How can a binder grip a mostly helical surface where methionines, alanines and other nonpolar residues lie among charged ones? It has to cover hydrophobic groups without stranding charges away from water. That is the problem this site on a GYD domain-containing protein from Pseudomonadota poses for a nanobody.

Target sequence: MALETYLVQVAFTAEAMAGLVKHPENRLSSMIPIVEKMGGKFIGSWISFGEYDSIAVIEMPDHVHIKAFSMAAMAGGGLRHFHITPMISFEKGVEAMKLAGSLAYQAPQED

Starting nanobody: EVQLVESGGGVVQPGGSLRLSCAASGFTLGDYYMYWYRQAAGIERELIAYIGPDGSTNYVDSVKGRFTISRDNSENTMYLQMNSLRAEDTGLYYCARFVLVVNPEVYGIELEQHWGQGTLVTVSS

The predicted pose of the binder on its target:
């Protein structure tokens, strides 16, 4: 099954974070089965520093599947931000580079 | 009440064909992503194919080109046409629907799972 790859970055609300500090738990254990039942694959997840509280790398069958996951997660009320970055492989990146190089381009730079 | 009922399983020789049905009640099947899973003895259920509301389909590599998922919205039924069957296709076949359910009490989501009882496919010579 061909899967698309996504970087997911989430930020918790202050209330949800306070609840996790009071009753620590790994929410990942409940998310992995959901992703897998939707036909996806959970590659990894980390607590992160800065603007986002955690990141994950997820494969999903298409944009509809990852978007549905994000909508349901946001509707749960514990997230203030859910950011999705679609990603392509380096092999597909090389395809994009070759396509870019085949476009007619005349740079004004010194030869 | 949501219910899924699979049928059409049986015993078939290698290279043979079977058509499985998944009759749905309590919801409109064509409004949801619908999934086919199979389970060989001693192994967890594996996803093999799905069909989306727009009719788009996807298959795992091991069945691609041999299996075809389809549906008839007027009968609220999904089908799996299985051709060129192999011994490794032997197993219990399930159809499924998954609904993401918001749980505000824990600021999370849960997966409501609807499965049929399964229909047995045996490929043997």
């Amino acid at each position: 099954m061909a899967l698309e790859t996504y970087l997911v970055q989430v930020a918790f609300t202050a209330e949800a974070m306070a609840g996790l500090v009071k009753h620590p738990e790994n929410r990942l254990s409940s998310m992995i089965p959901i992703v897998e039942k939707m036909g996806g694959k959970f590659i990894g997840s980390w607590i992160s520093f800065g603007e986002y509280d955690s990141i994950a790398v997820i494969e999903m069958p298409d944009h509809v599947h990852i978007k549905a996951f994000s909508m349901a997660a946001m509707a749960g009320g514990g997230l203030r931000h859910f950011h999705i970055t679609p990603m392509i492989s380096f092999e597909k990146g090389v395809e994009a580079m070759k396509l870019a190089g085949s476009l007619a381009y005349q740079a004004p730079q010194e030869d | 009440e949501v219910q899924l009922v699979e049928s059409g399983g049986g015993v078939v020789q290698p290279g043979g064909s079977l058509r499985l049905s998944c009759a749905a009640s309590g919801f409109t099947l064509g409004d949801y992503y619908m999934y086919w899973y199979r389970q060989a003895a001693g192994i967890e259920r594996e996803l093999i194919a799905y069909i989306g509301p727009d009719g788009s389909t996807n298959y795992v590599d091991s069945v691609k080109g041999r299996f075809t998922i389809s549906r008839d919205n007027s009968e609220n039924t999904m089908y799996l046409q299985m051709n060129s069957l192999r011994a490794e296709d032997t197993g219990l076949y399930y159809c499924a629907r998954f609904v993401l359910v918001v749980n505000p009490e824990v600021y999370g989501i849960e997966l409501e799972q609807h499965w049929g009882q399964g229909t047995l496919v045996t490929v043997s010579s």

All structures and outcomes here come from computation, and none has been measured in the laboratory. Numbering is sequential along each chain, with no antibody scheme applied. Each round makes substitutions in the baseline, the best nanobody so far, and is judged against it.

Round 1. What does E110D do in CDR3, where the glutamate only grazes the target's I34?

Result: Predicted binding is improved, and E110D enters the baseline. The shorter aspartate keeps the charge and the same marginal contact, so the contacts do not explain the gain.

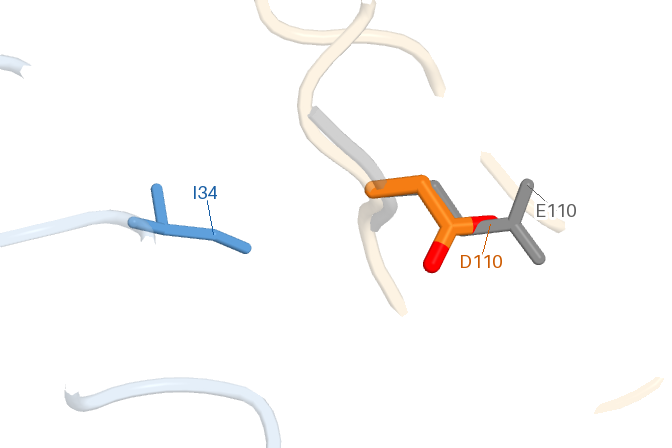
E110D beside the target's I34, with the old side chain gray, the new one orange and target residues blue. Dashes in these pictures mark polar contacts in a single prediction; only those that persist from model to model count as bonds in the text.

Round 2. In CDR3, I109 rests against the target's M31, I34, F69 and A72, while Q113 just reaches its K37. How does I109L/Q113D fare?

Result: The variant is expected to be a weaker binder and is dropped. L109 keeps the same partners and D113 forms a salt bridge with K37. Elsewhere, the binder's Y35 and W115 lose contact with the target's M38 and K37, respectively, and its N58 loses a hydrogen bond to the target's A2 backbone. These losses may outweigh the salt bridge, but this round cannot separate the substitutions.

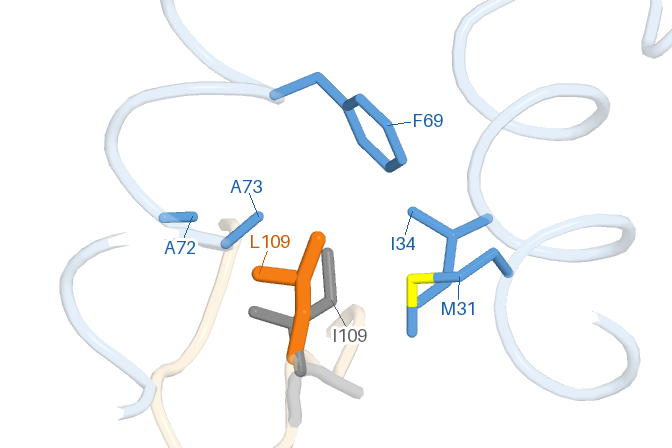
I109L among the target's M31, I34, F69, A72 and A73.

Round 3. Y33 in CDR1 hydrogen-bonds to the target's D62 and lies against its V64 and H65. What follows from Y33I?

Result: Predicted binding is greatly reduced, so Y33 stays. The variant cannot be placed reliably on the target. Isoleucine is hydrophobic, but it lacks the hydroxyl and flat ring that probably suit this partly polar patch.

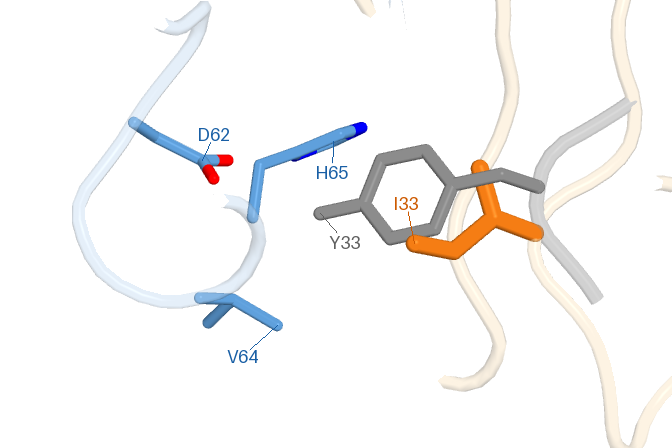
Y33I with the target's D62, V64 and H65.

Round 4. What happens with V102G, which removes a CDR3 side chain lying against the target's A75 and G76?

Result: The substitution is predicted to stabilize the complex and is kept. G102 only skims the target's A72, A75 and G76, and the binder's Y35 and W115 lose their contacts with the target's M38 and K37. The contacts do not account for the gain; glycine may let the loop adopt a less strained shape.

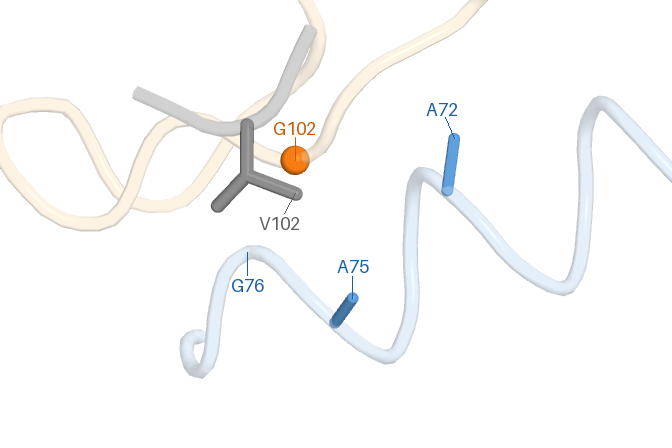
V102G near the target's A72, A75 and G76.

Round 5. G108 in CDR3 lightly brushes the target's A72 and G76. What is the effect of G108E?

Result: Predicted binding is essentially unchanged, and the baseline keeps glycine. E108 leans on the target's R27 and hydrogen-bonds to its S30, while the binder's Y35 regains contact with the target's M38. The new carboxylate also sits near the target's E25, where repulsion may cancel these gains.

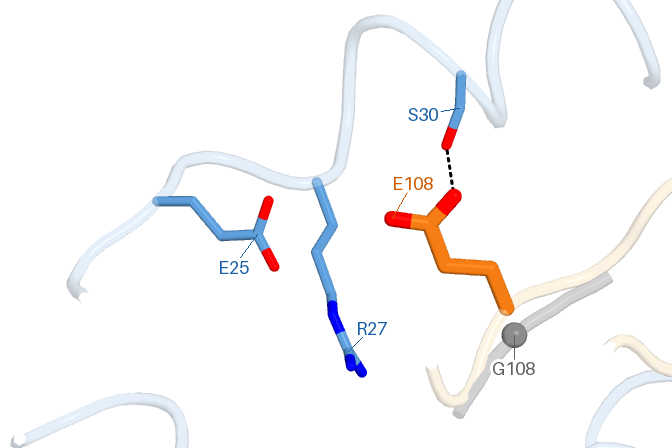
G108E with the target's E25, R27 and S30.

Round 6. How does Y59S affect the complex, given that this CDR2 tyrosine makes only glancing contact with the target's M1 and A2?

Result: A weaker binder is expected, so Y59 remains. Serine retains just a faint contact with M1. So small a change at the interface explains little, and the ring may instead support the nanobody's own structure.

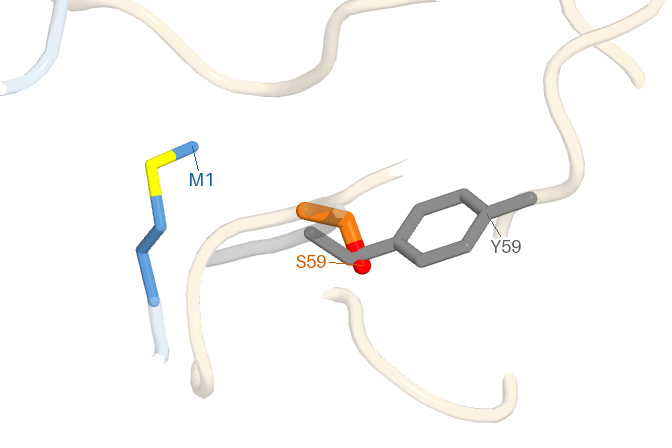
Y59S beside the target's M1.

Round 7. The binder's I109 now nestles among the target's M31, I34, F69, A72 and A73. What does I109D do there?

Result: It is predicted to destabilize the complex severely and is rejected. No trustworthy bound arrangement emerges. The likely cost is stripping water from a carboxylate in a nonpolar pocket that offers it no partner.

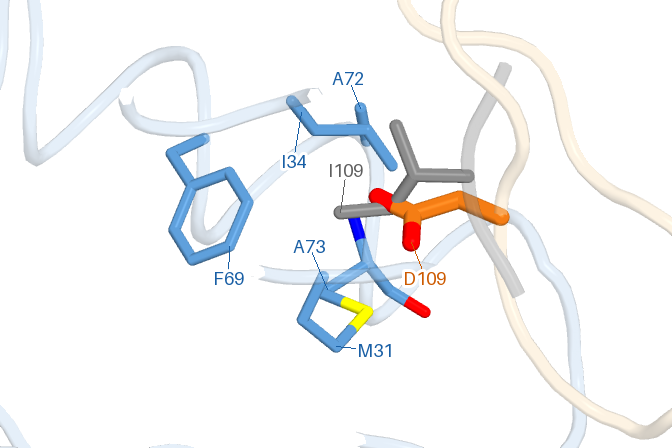
I109D among the target's M31, I34, F69, A72 and A73.

Round 8. What about I109L alone, replacing the isoleucine in that same pocket?

Result: Predicted binding is improved, and L109 joins the baseline. Leucine meets the same target residues, and the binder's N58 gains contact with the target's A2. Moving the side chain's branch point probably gives a better fit. This also casts suspicion on Q113D in round 2, although the baseline has since changed.

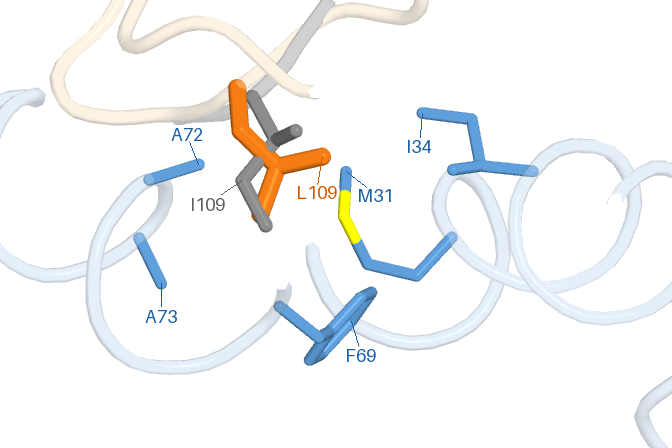
I109L surrounded by the target's M31, I34, F69, A72 and A73.

Round 9. The binder's Y33 engages the target's D62, V64 and H65, while L111 in CDR3 sits against the target's I34, K37 and M38. What comes of Y33N/L111F?

Result: The pair is expected to make a much weaker binder and is discarded. With no dependable model of the complex, the cause could be the lost ring at 33, the added bulk at 111, or both.

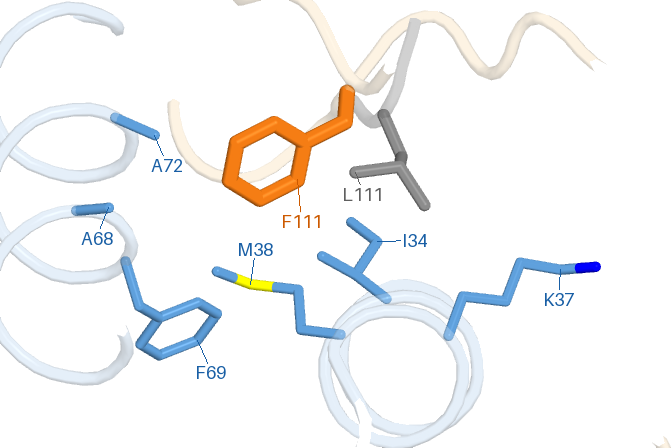
L111F with the target's I34, K37, M38, A68, F69 and A72.

Round 10. On the present baseline, Y33 still contacts the target's D62, V64 and H65. How does Y33I fare in this setting?

Result: Predicted binding is again sharply reduced, and tyrosine is retained. The variant has no credible placement, suggesting that the CDR3 changes cannot make up for losing this tyrosine.

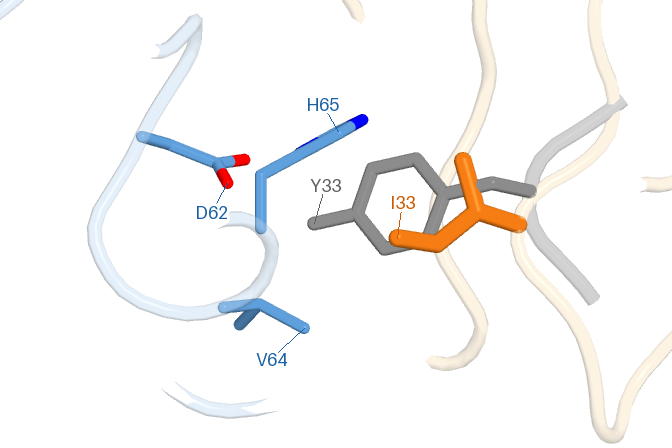
Y33I beside the target's D62, V64 and H65.

Round 11. V106 in CDR3 hydrogen-bonds through its backbone to the target's R27. What does V106E change?

Result: Predicted binding is about the same, so the baseline stands. Glutamate keeps the backbone bond but forms no salt bridge with the arginine. Opposite charges on neighbouring residues do not necessarily pair.

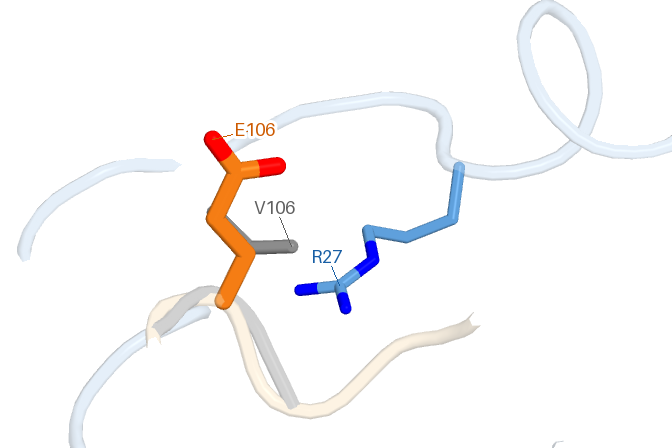
V106E beside the target's R27.

Round 12. What does L111F do alone, where the binder's leucine meets the target's I34, K37 and M38?

Result: It is predicted to destabilize the complex greatly, and L111 stays. No reliable complex is obtained, perhaps because the rigid ring is too large to fit against this helix. L111F is therefore enough to explain round 9, leaving the separate effect of Y33N unknown.

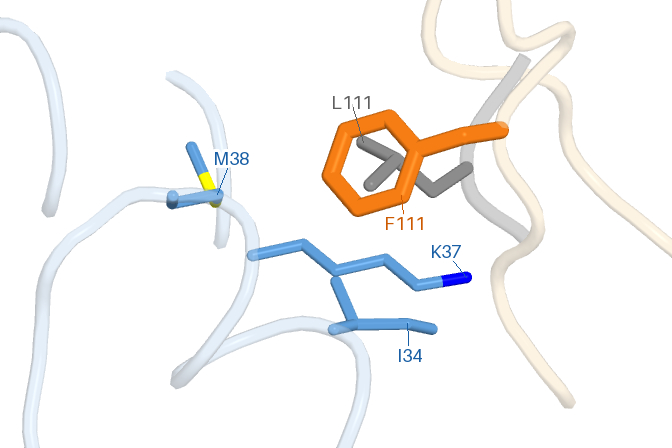
L111F with the target's I34, K37 and M38.

Round 13. Y107 in CDR3 covers the target's A16, G77 and G78, and the binder's L111 adjoins the target's I34, K37 and M38. How does Y107G/L111F compare with the baseline?

Result: A far weaker binder is expected, and neither substitution is kept. The bound geometry is uncertain. Because L111F is so damaging alone, this says little about Y107G.

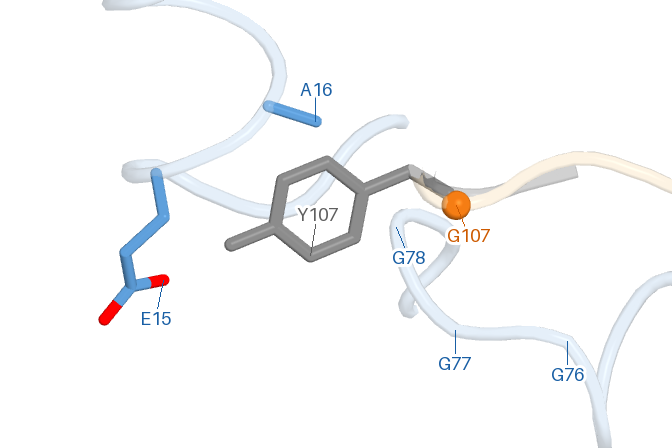
Y107G near the target's E15, A16, G76, G77 and G78.

Round 14. What happens when Y107T alone replaces the ring over the target's A16, G77 and G78?

Result: Predicted binding is reduced, so Y107 stays. Threonine leaves that patch and only brushes the target's R27 and M31. Glycines expose backbone on which a flat ring can lie, and threonine is probably too short to cover it.

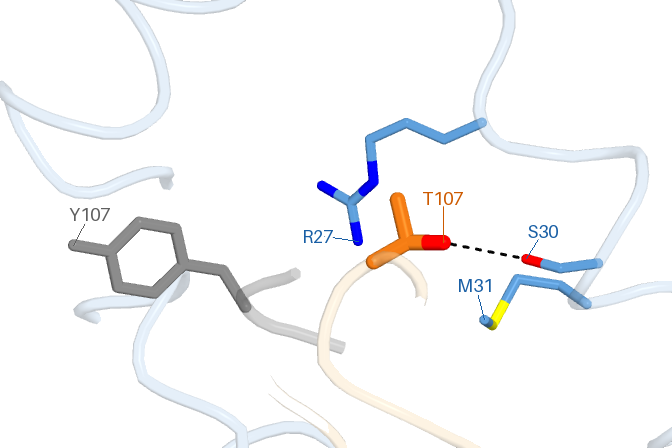
Y107T, with the old binder laid onto the new pose, near the target's R27, S30 and M31.

Round 15. With leucine now next to it, the binder's G108 grazes the target's A72, A73 and G76. What does G108E do here?

Result: This time it is predicted to destabilize the complex, and glycine remains. E108 scarcely reaches the target's R27 and G76. The binder's V106 loses its backbone bond to R27, and its L109 loses contact with the target's I34. The added side chain appears to disturb the loop, at a cost that depends on its neighbours.

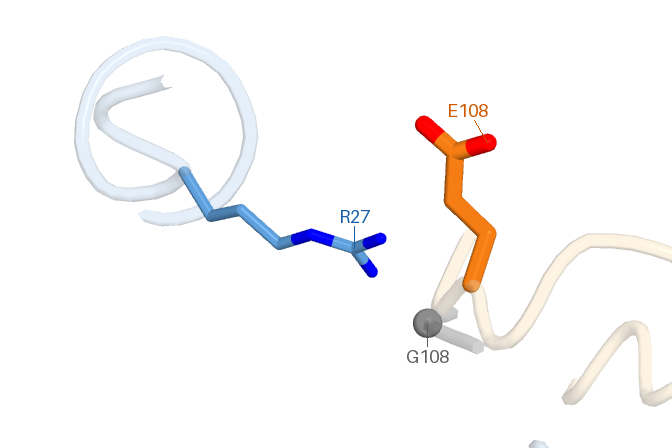
G108E beside the target's R27.

Round 16. The binder's L109 occupies the pocket lined by the target's M31, I34, F69, A72 and A73. What is the effect of L109Y?

Result: Predicted binding is greatly reduced, and leucine is retained. Tyrosine touches the same residues, so the contacts alone give no explanation. Crowding by the ring or burial of its hydroxyl is a plausible cause.

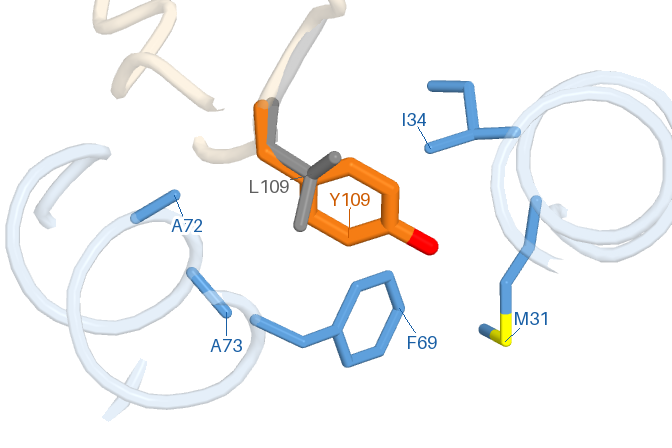
L109Y among the target's M31, I34, F69, A72 and A73.

Round 17. What does V106R do, placing a positive charge where the binder's backbone bonds to the target's R27?

Result: Predicted binding is effectively unchanged, and the baseline keeps valine. The bond persists with arginine as it does with glutamate, suggesting that this position works mainly through its backbone.

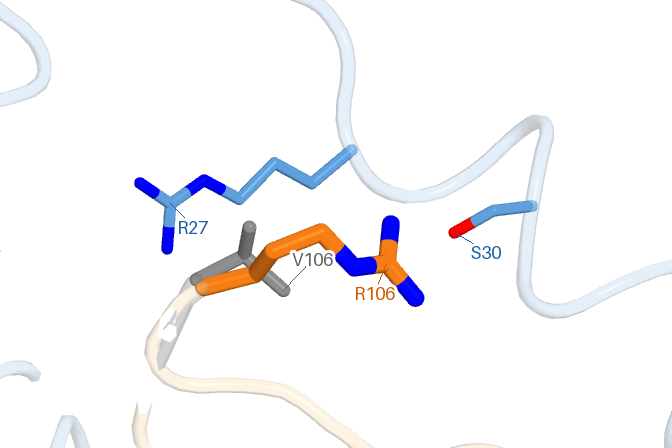
V106R near the target's R27 and S30.

Round 18. Y50 in CDR2 lies against the target's M1, P61 and H65, while the binder's V106 makes its backbone bond to the target's R27. How does Y50I/V106E fare?

Result: The variant is expected to be a stronger binder and becomes the baseline. I50 keeps M1 and P61 but gives up H65, E106 preserves the backbone bond, and the binder's Y33 now also presses against the target's D62. Since V106E alone is neutral on the same baseline, Y50I probably supplies the gain, perhaps by letting Y33 settle closer.

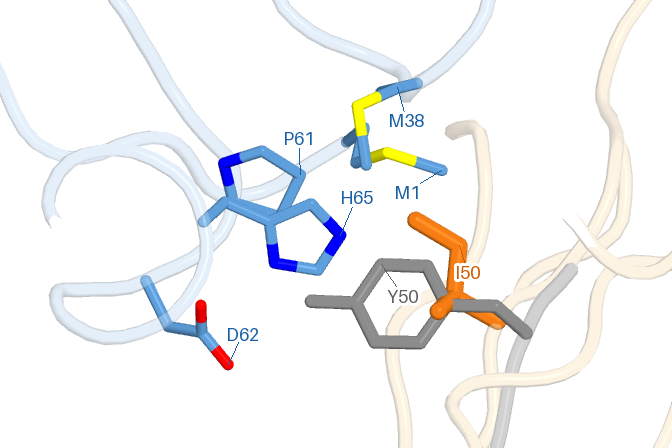
Y50I with the target's M1, M38, P61, D62 and H65.

The best design overall carries Y50I/V102G/V106E/I109L/E110D. Its predicted binding is greatly improved over the start, and its interface is modelled with confidence.

Final nanobody: EVQLVESGGGVVQPGGSLRLSCAASGFTLGDYYMYWYRQAAGIERELIAIIGPDGSTNYVDSVKGRFTISRDNSENTMYLQMNSLRAEDTGLYYCARFVLVGNPEEYGLDLEQHWGQGTLVTVSS

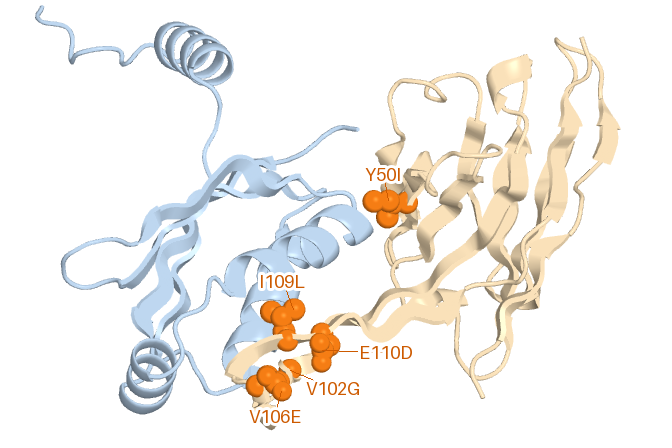
The whole final complex, with the target pale blue, the binder pale orange and side chains that differ from the start as orange spheres.

The predictions favor a binder whose CDR3 brings medium-sized aliphatic side chains to the target's helices. Leucine is the best residue tried at 109, in the pocket formed by the target's M31, I34, F69, A72 and A73, and it also suits 111, against the target's I34, K37 and M38. Tyrosine is favored at binder position 33, where it combines packing with a hydrogen bond to the target's D62, and at 107, over the target's G77 and G78. Hydrogen bonds from the binder's Y35, Y37, N58 and Q113 surround these contacts, though none is tested alone.

Elsewhere on the binder, the predictions favor glycine at 102, aspartate at 110, tyrosine at 59 and probably isoleucine at 50. Position 106 accepts either charge, while glutamate at 108 is at best neutral. The changes to avoid are a negative charge at 109, aromatic bulk at 109 or 111, and loss of the tyrosine at 33 or 107.